# Fitting a nanobody to a DUF86 domain-containing protein

The site on this DUF86 domain-containing protein from Acetobacteraceae poses a problem of mixed chemistry. Its helices and adjoining loop place glycines and hydrophobic side chains beside charges of both signs, so a binder must cover nonpolar surface while accommodating groups that are costly to strip of water.

Target sequence: MGRRGTRERLEDIRAAAEDALAFAGELDEAAFAVLAETDRRTYRALKNALAEIGEAVKLLPPDLLGRHPGVDWRGWAGLRDLVSHQYFSLELPRLRPAVADELPFLLAAVRAELGDATHEA

Starting nanobody: QVQLVESGGGLVQPGGSLRLSCVDSRSIISRYTSNWYRQAPGKERELVAALGLFDIADYADSVKGRFTISRDNAKNTVYLQMRDLKPEDTAVYYCNLKRRGSREEGPWGQGTQVTVSS

Here is the predicted structure of the unmutated complex.
Amino acid sequence: MGRRGTRERLEDIRAAAEDALAFAGELDEAAFAVLAETDRRTYRALKNALAEIGEAVKLLPPDLLGRHPGVDWRGWAGLRDLVSHQYFSLELPRLRPAVADELPFLLAAVRAELGDATHEA
Amino acid sequence: QVQLVESGGGLVQPGGSLRLSCVDSRSIISRYTSNWYRQAPGKERELVAALGLFDIADYADSVKGRFTISRDNAKNTVYLQMRDLKPEDTAVYYCNLKRRGSREEGPWGQGTQVTVSS
Repeated sequence: MGRRGTRERLEDIRAAAEDALAFAGELDEAAFAVLAETDRRTYRALKNALAEIGEAVKLLPPDLLGRHPGVDWRGWAGLRDLVSHQYFSLELPRLRPAVADELPFLLAAVRAELGDATHEA
Repeated sequence: QVQLVESGGGLVQPGGSLRLSCVDSRSIISRYTSNWYRQAPGKERELVAALGLFDIADYADSVKGRFTISRDNAKNTVYLQMRDLKPEDTAVYYCNLKRRGSREEGPWGQGTQVTVSS
């Protein structure tokens, strides 16, 4: 019941996190820092991916969150509000290292939950 | 041996302000959720403020609107700005760091005394 809706949210988080890594992972740090000026399409796609992560994390059930105490779920849930600031492009250079370092924890938790939801072997 | 050092406590009148600092030279503070706790005599230690991923802060109801947690990554320092201090804020204040991605309890400092009295 809640697991079916939860699975869809986990799939959304996985897809959005994988998109964010693909967008950011192909840019060196200097290119990432000026993305809003040099590639507005990719910048807006990145913003949207981050917003989707934040929104979907807010909807995850507490018992799922409790299984993964190494993930800063409150931080990820706050991301929707953070990316909505009109000055977000000025914060983008500071986000790349944190996103790169913290996304593995998020993805590991999400993939573990999806594996349990789709494969029991 | 590296350890957390809190500072900035002292004696202040009601309504006054203090800024507490917490430094740990061995930690990359941005990889930690930073916490401030306080313990008044005869009471349990209580969480006052936390600063986590993306600088998302959380506060105890008793201090919301009066206290602000922040960090300076260049100085590897976490701050607690306390305004409109009240006698009930009198306590020893402790900094604690919890590393994200770990279940392990992070280090504690030795504390700094805050006394609010006329």

Every structure and binding outcome here is predicted by computation, and none is measured. Residues are numbered sequentially along each chain, without an antibody numbering scheme. All mutations are in the binder, and each candidate is made from, and compared with, the best design so far.

## 1. D58→N

With D58→N in CDR2, predicted binding is weaker. The aspartate forms a salt bridge with target R74, whereas the neutral amide leaves the nanobody without a reliable placement. The charge pair may help anchor this starting design, which stays in place.

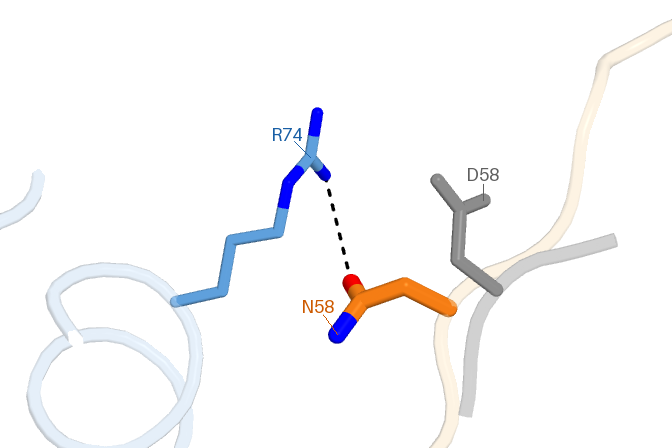
D58→N beside target R74, with the old side chain gray, the new one orange and target residues blue. Throughout, dashed lines are the polar contacts of just the one model drawn; only those that persist from model to model count as bonds in the text.

## 2. I56→Y

I56→Y in CDR2 leaves predicted affinity about the same and is not kept. Isoleucine rests against target G75 and G78, and tyrosine covers both while also reaching R74. Glycines leave the helix backbone exposed, and either an aliphatic chain or a ring seems able to lie there.

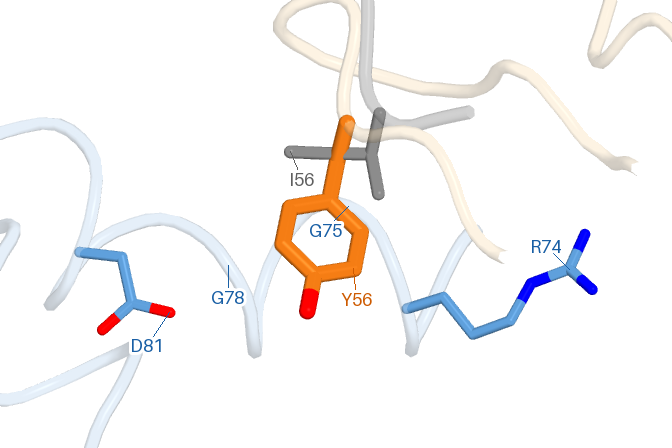
I56→Y with target R74, G75, G78 and D81.

## 3. R103→G

The CDR3 mutation R103→G is predicted to stabilize the complex and is carried forward. Arginine lies against target P69, while glycine only grazes P69 and G70. Elsewhere, binder K98 now meets target P69, and binder F54 gains a backbone hydrogen bond to target R94. A small, flexible residue may let the loops settle more closely.

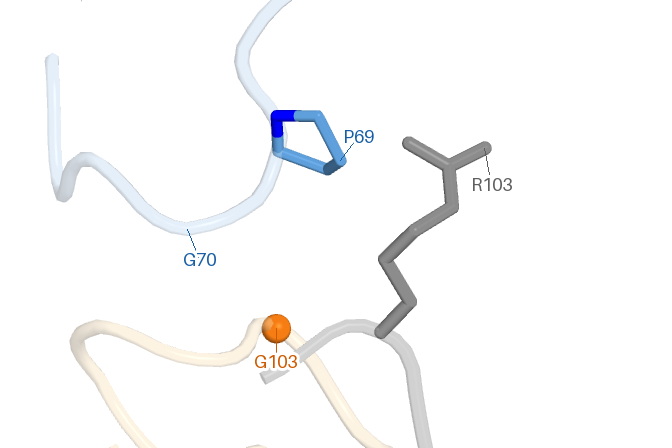
R103→G with target P69 and G70.

## 4. G52→V

Predicted affinity rises with G52→V in CDR2, and the mutation is kept. Glycine hardly reaches target D72, but valine sits against target R74 and G75. In this background, its compact branched side chain probably fills spare room over the helix.

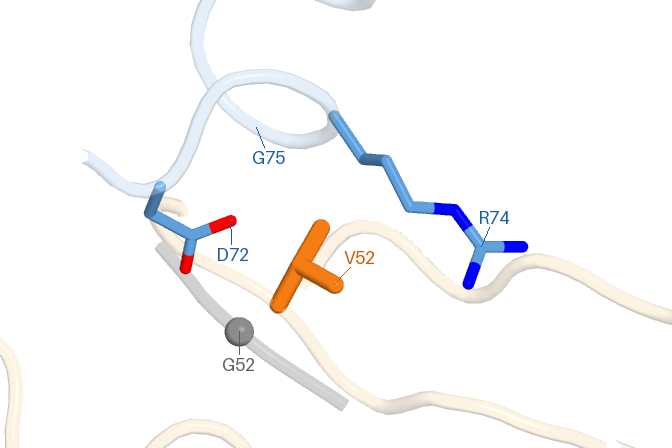
G52→V with target D72, R74 and G75.

## 5. L53→A

The candidate with L53→A in CDR2 ranks about level and is set aside. Alanine retains the backbone hydrogen bond to target D72 and contact with D72 and E102, but gives up W76 and A98. Neighboring binder F54 trades target L82 for V99 and E102, which may offset the loss.

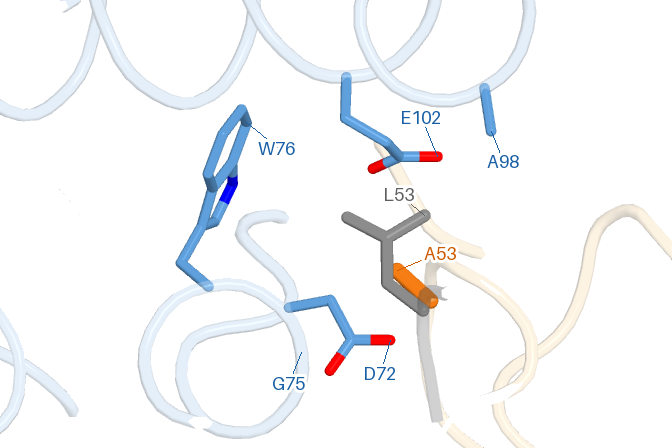
L53→A with target D72, G75, W76, A98 and E102.

## 6. D58→N

Made in the design carrying V52 and G103, D58→N leaves predicted binding essentially unchanged and is not adopted. The aspartate now only brushes target R74, so there is no salt bridge to lose, and asparagine rests against that arginine and hydrogen-bonds to it. The cost of a mutation can depend on its background.

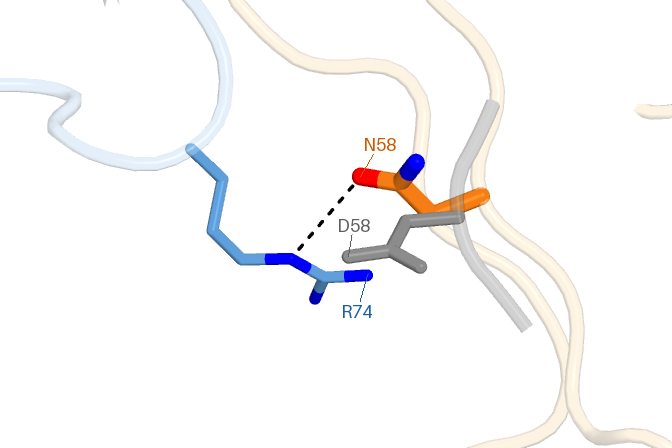
D58→N with target R74.

## 7. L53→A, D58→N and K98→W

Combining L53→A, D58→N and the CDR3 mutation K98→W gives what is expected to be a stronger binder, and all three are carried forward. Lysine's hydrogen bond to the backbone of target P69 gives way to tryptophan lying against target D72. Binder A53 and F54 rearrange their contacts as in candidate 5, while N58 only skims target R74.

Since the first two mutations are neutral separately, the broad indole ring is a tempting explanation. It is never tested alone, however, so the credit belongs to the combination.

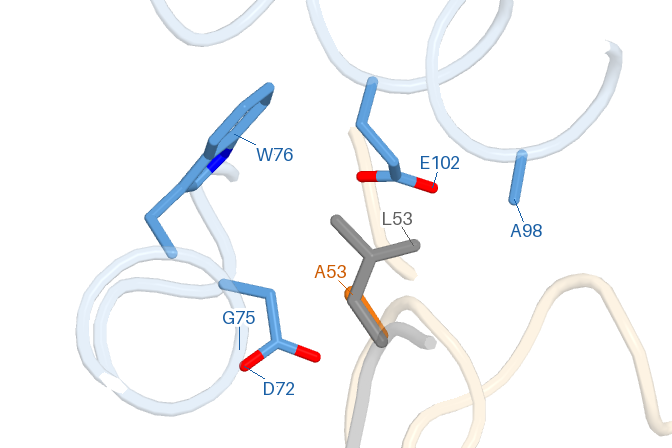
L53→A with target D72, G75, W76, A98 and E102.

## 8. S34→T

S34→T in CDR1 makes no appreciable difference to predicted affinity, so serine stays. Neither side chain has lasting contact with the target, leaving the extra methyl group little to do at the interface.

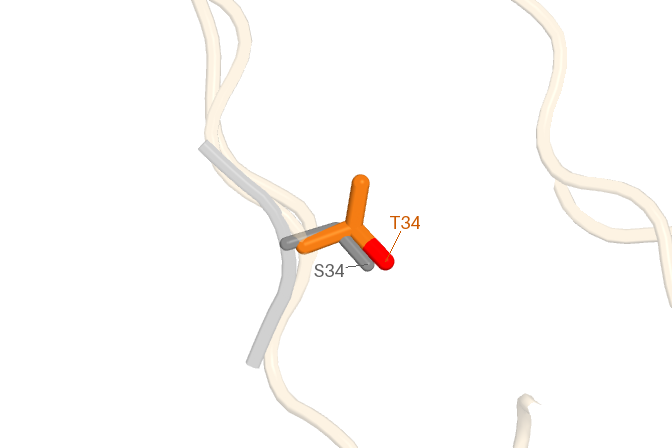
S34→T, with no target residue close enough to draw.

## 9. T33→S, V52→G and W98→I

Together, T33→S, V52→G and W98→I rank about even with the best design so far, and none is kept. Serine loses threonine's hydrogen bond to target D72, glycine gives up valine's contacts with target R74 and G75, and isoleucine meets target P69 instead of D72.

Binder N35 also loses its hydrogen bond to target R74, and binder A53 and R100 ease off target D72. New contacts, from binder N58 to target R74 and binder R100 to target F105, may compensate, though they do not fully explain the tie.

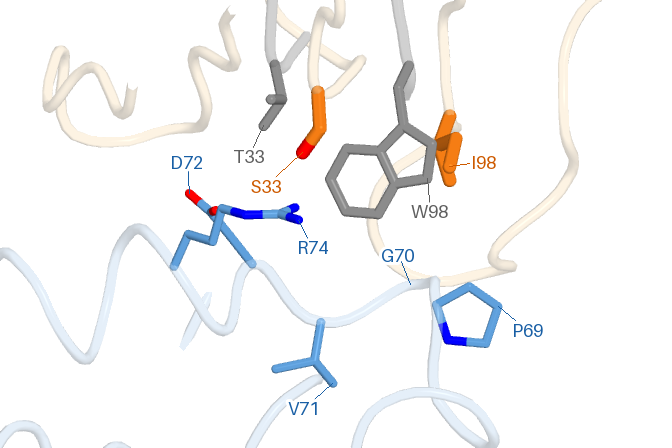
W98→I and T33→S with target P69, G70, V71, D72 and R74.

## 10. A57→E and G106→E

With A57→E in CDR2 and G106→E in CDR3, predicted binding is stronger, and both are retained. Neither position engages the target steadily before or after. Binder T33 gains packing against target D72, but the contacts offer no clear explanation, and the effects of the two glutamates cannot be separated.

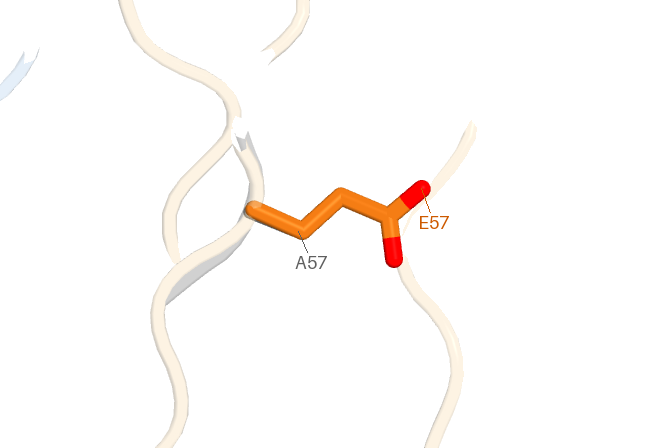
A57→E, with no target residue near enough to show.

## 11. V52→N and D55→Q

Predicted affinity falls sharply with V52→N and D55→Q, and the pair is discarded. Valine's fit against target R74 and G75 and aspartate's salt bridge to target R94 give way to a complex too uncertain to interpret. Added polarity at the first position, lost charge at the second, or both could be responsible.

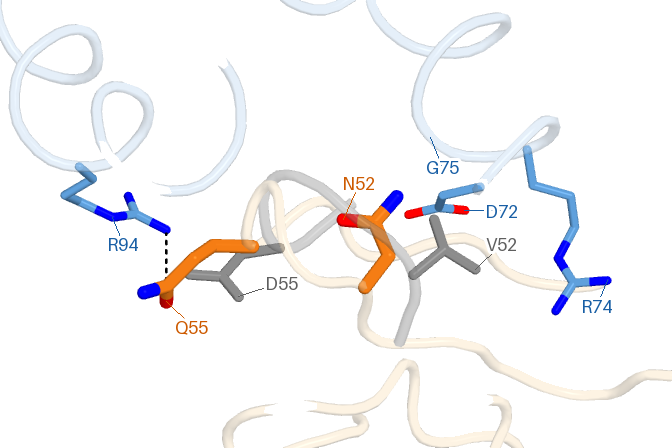
V52→N and D55→Q with target D72, R74, G75 and R94.

## 12. R100→Y

R100→Y in CDR3 is predicted to destabilize the complex greatly, so arginine stays. It lies against target D72 and E102 and forms a salt bridge with the latter. With tyrosine, the nanobody docks differently and the ring meets target K58. This acidic patch appears to need the charge and reach that arginine supplies.

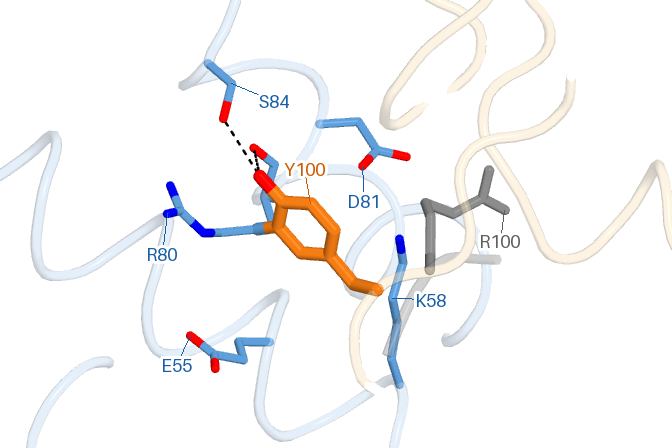
R100→Y, with the old binder laid onto the new pose, beside target E55, K58, R80, D81 and S84.

## 13. I56→K

The I56→K candidate is expected to be a much weaker binder and is dropped. Isoleucine by now covers target G75, G78, L79 and L82, whereas lysine yields no dependable docking. Given the earlier tolerance of tyrosine, the likely problem is burying a charge against nonpolar surface.

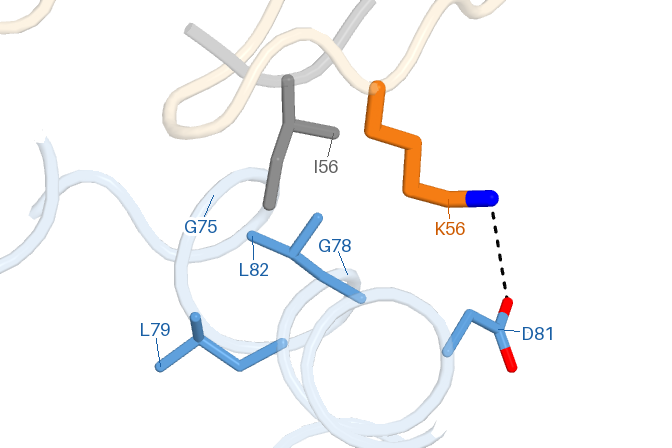
I56→K with target G75, G78, L79, D81 and L82.

## 14. A50→L and V52→A

Pairing A50→L with V52→A in CDR2 gives a candidate that ranks far lower and is not kept. Leucine presses on target R74, which binder A50 only grazes, while the shortened residue 52 nearly lets go of target R74 and G75. Hydrogen bonds from binder N35 to target R74 and binder F54 to target R94 disappear, as does the packing of binder T33 against target D72. Moving bulk between these positions may disturb the surrounding fit.

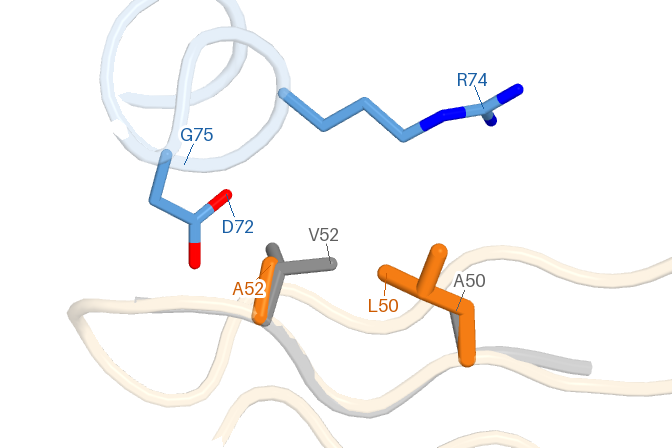
V52→A and A50→L with target D72, R74 and G75.

## 15. T33→V, R100→K and G103→L

Predicted binding is far weaker with T33→V, R100→K and G103→L, and all are rejected. No trustworthy pose emerges, so only the old contacts offer clues. Valine lacks the hydroxyl for bonding to target D72, lysine offers target E102 a charge without arginine's broad guanidinium group, and leucine adds bulk near target P69 and G70. Any of these could contribute.

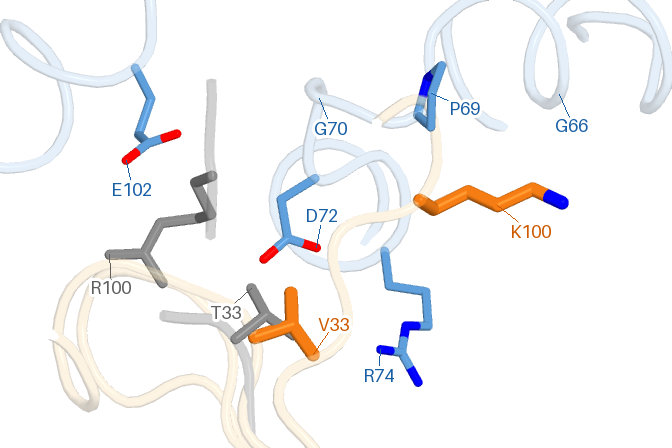
R100→K and T33→V, with the variant laid onto the earlier design's pose, beside target G66, P69, G70, D72, R74 and E102.

## 16. A50→G and N58→L

With A50→G and N58→L, predicted affinity falls steeply, and neither is adopted. Both original residues lightly touch target R74; glycine loses that contact, while leucine leans on the arginine. The nanobody shifts, and binder T33 and F54 lose packing against target D72 and V99, respectively. As in candidate 14, a leucine beside target R74 may unsettle the interface, although neither candidate isolates it.

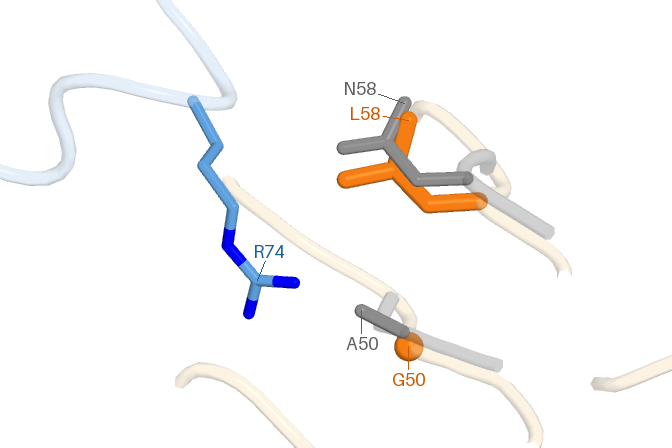
N58→L and A50→G with target R74.

## The resulting design

The best design overall is candidate 10, which carries G52→V, L53→A, A57→E, D58→N, K98→W, R103→G and G106→E. Its predicted binding is far stronger than that of the starting nanobody, and its interface is modelled with confidence.

Final nanobody: QVQLVESGGGLVQPGGSLRLSCVDSRSIISRYTSNWYRQAPGKERELVAALVAFDIENYADSVKGRFTISRDNAKNTVYLQMRDLKPEDTAVYYCNLWRRGSGEEEPWGQGTQVTVSS

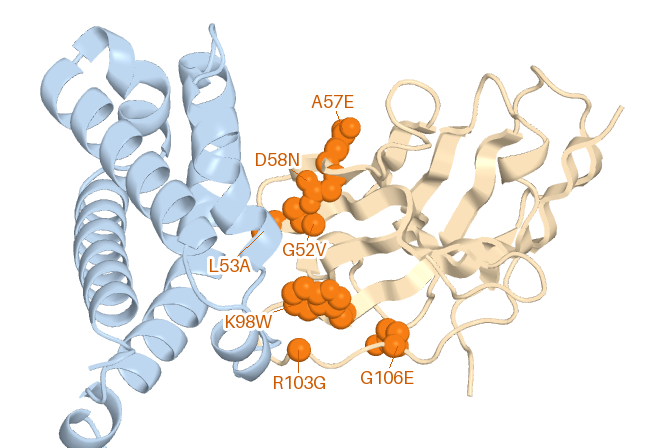
The whole final complex, with the target pale blue, the binder pale orange and side chains that differ from the start as orange spheres.

## What this target wants from a binder

The predictions favor a hydrophobic CDR2 center. Binder F54 sets its aromatic ring among target G75, W76, L79, L95, A98, V99 and E102, although no substitute is tested. Binder position 56 suits a sizable uncharged side chain, and alanine suffices at 53. Valine is favored at 52, though glycine is tolerated in one combination.

Around this center, the favored design pairs charges: binder R100 with target E102, and binder D55 with target R94. Binder T33 and N35 hydrogen-bond to target D72 and R74, respectively. In CDR3, W98 covers target G70 and D72, binder G101 bonds backbone to backbone with target G70, and glycine is preferred at 103. The glutamates at binder positions 57 and 106 are favored as a pair, for unclear reasons.

The predictions argue against lysine at binder position 56 and against replacing R100. Less certainly, because the mutations come in groups, they also discourage leucine at 50 or 58, a polar side chain at 52 and loss of the charge at 55.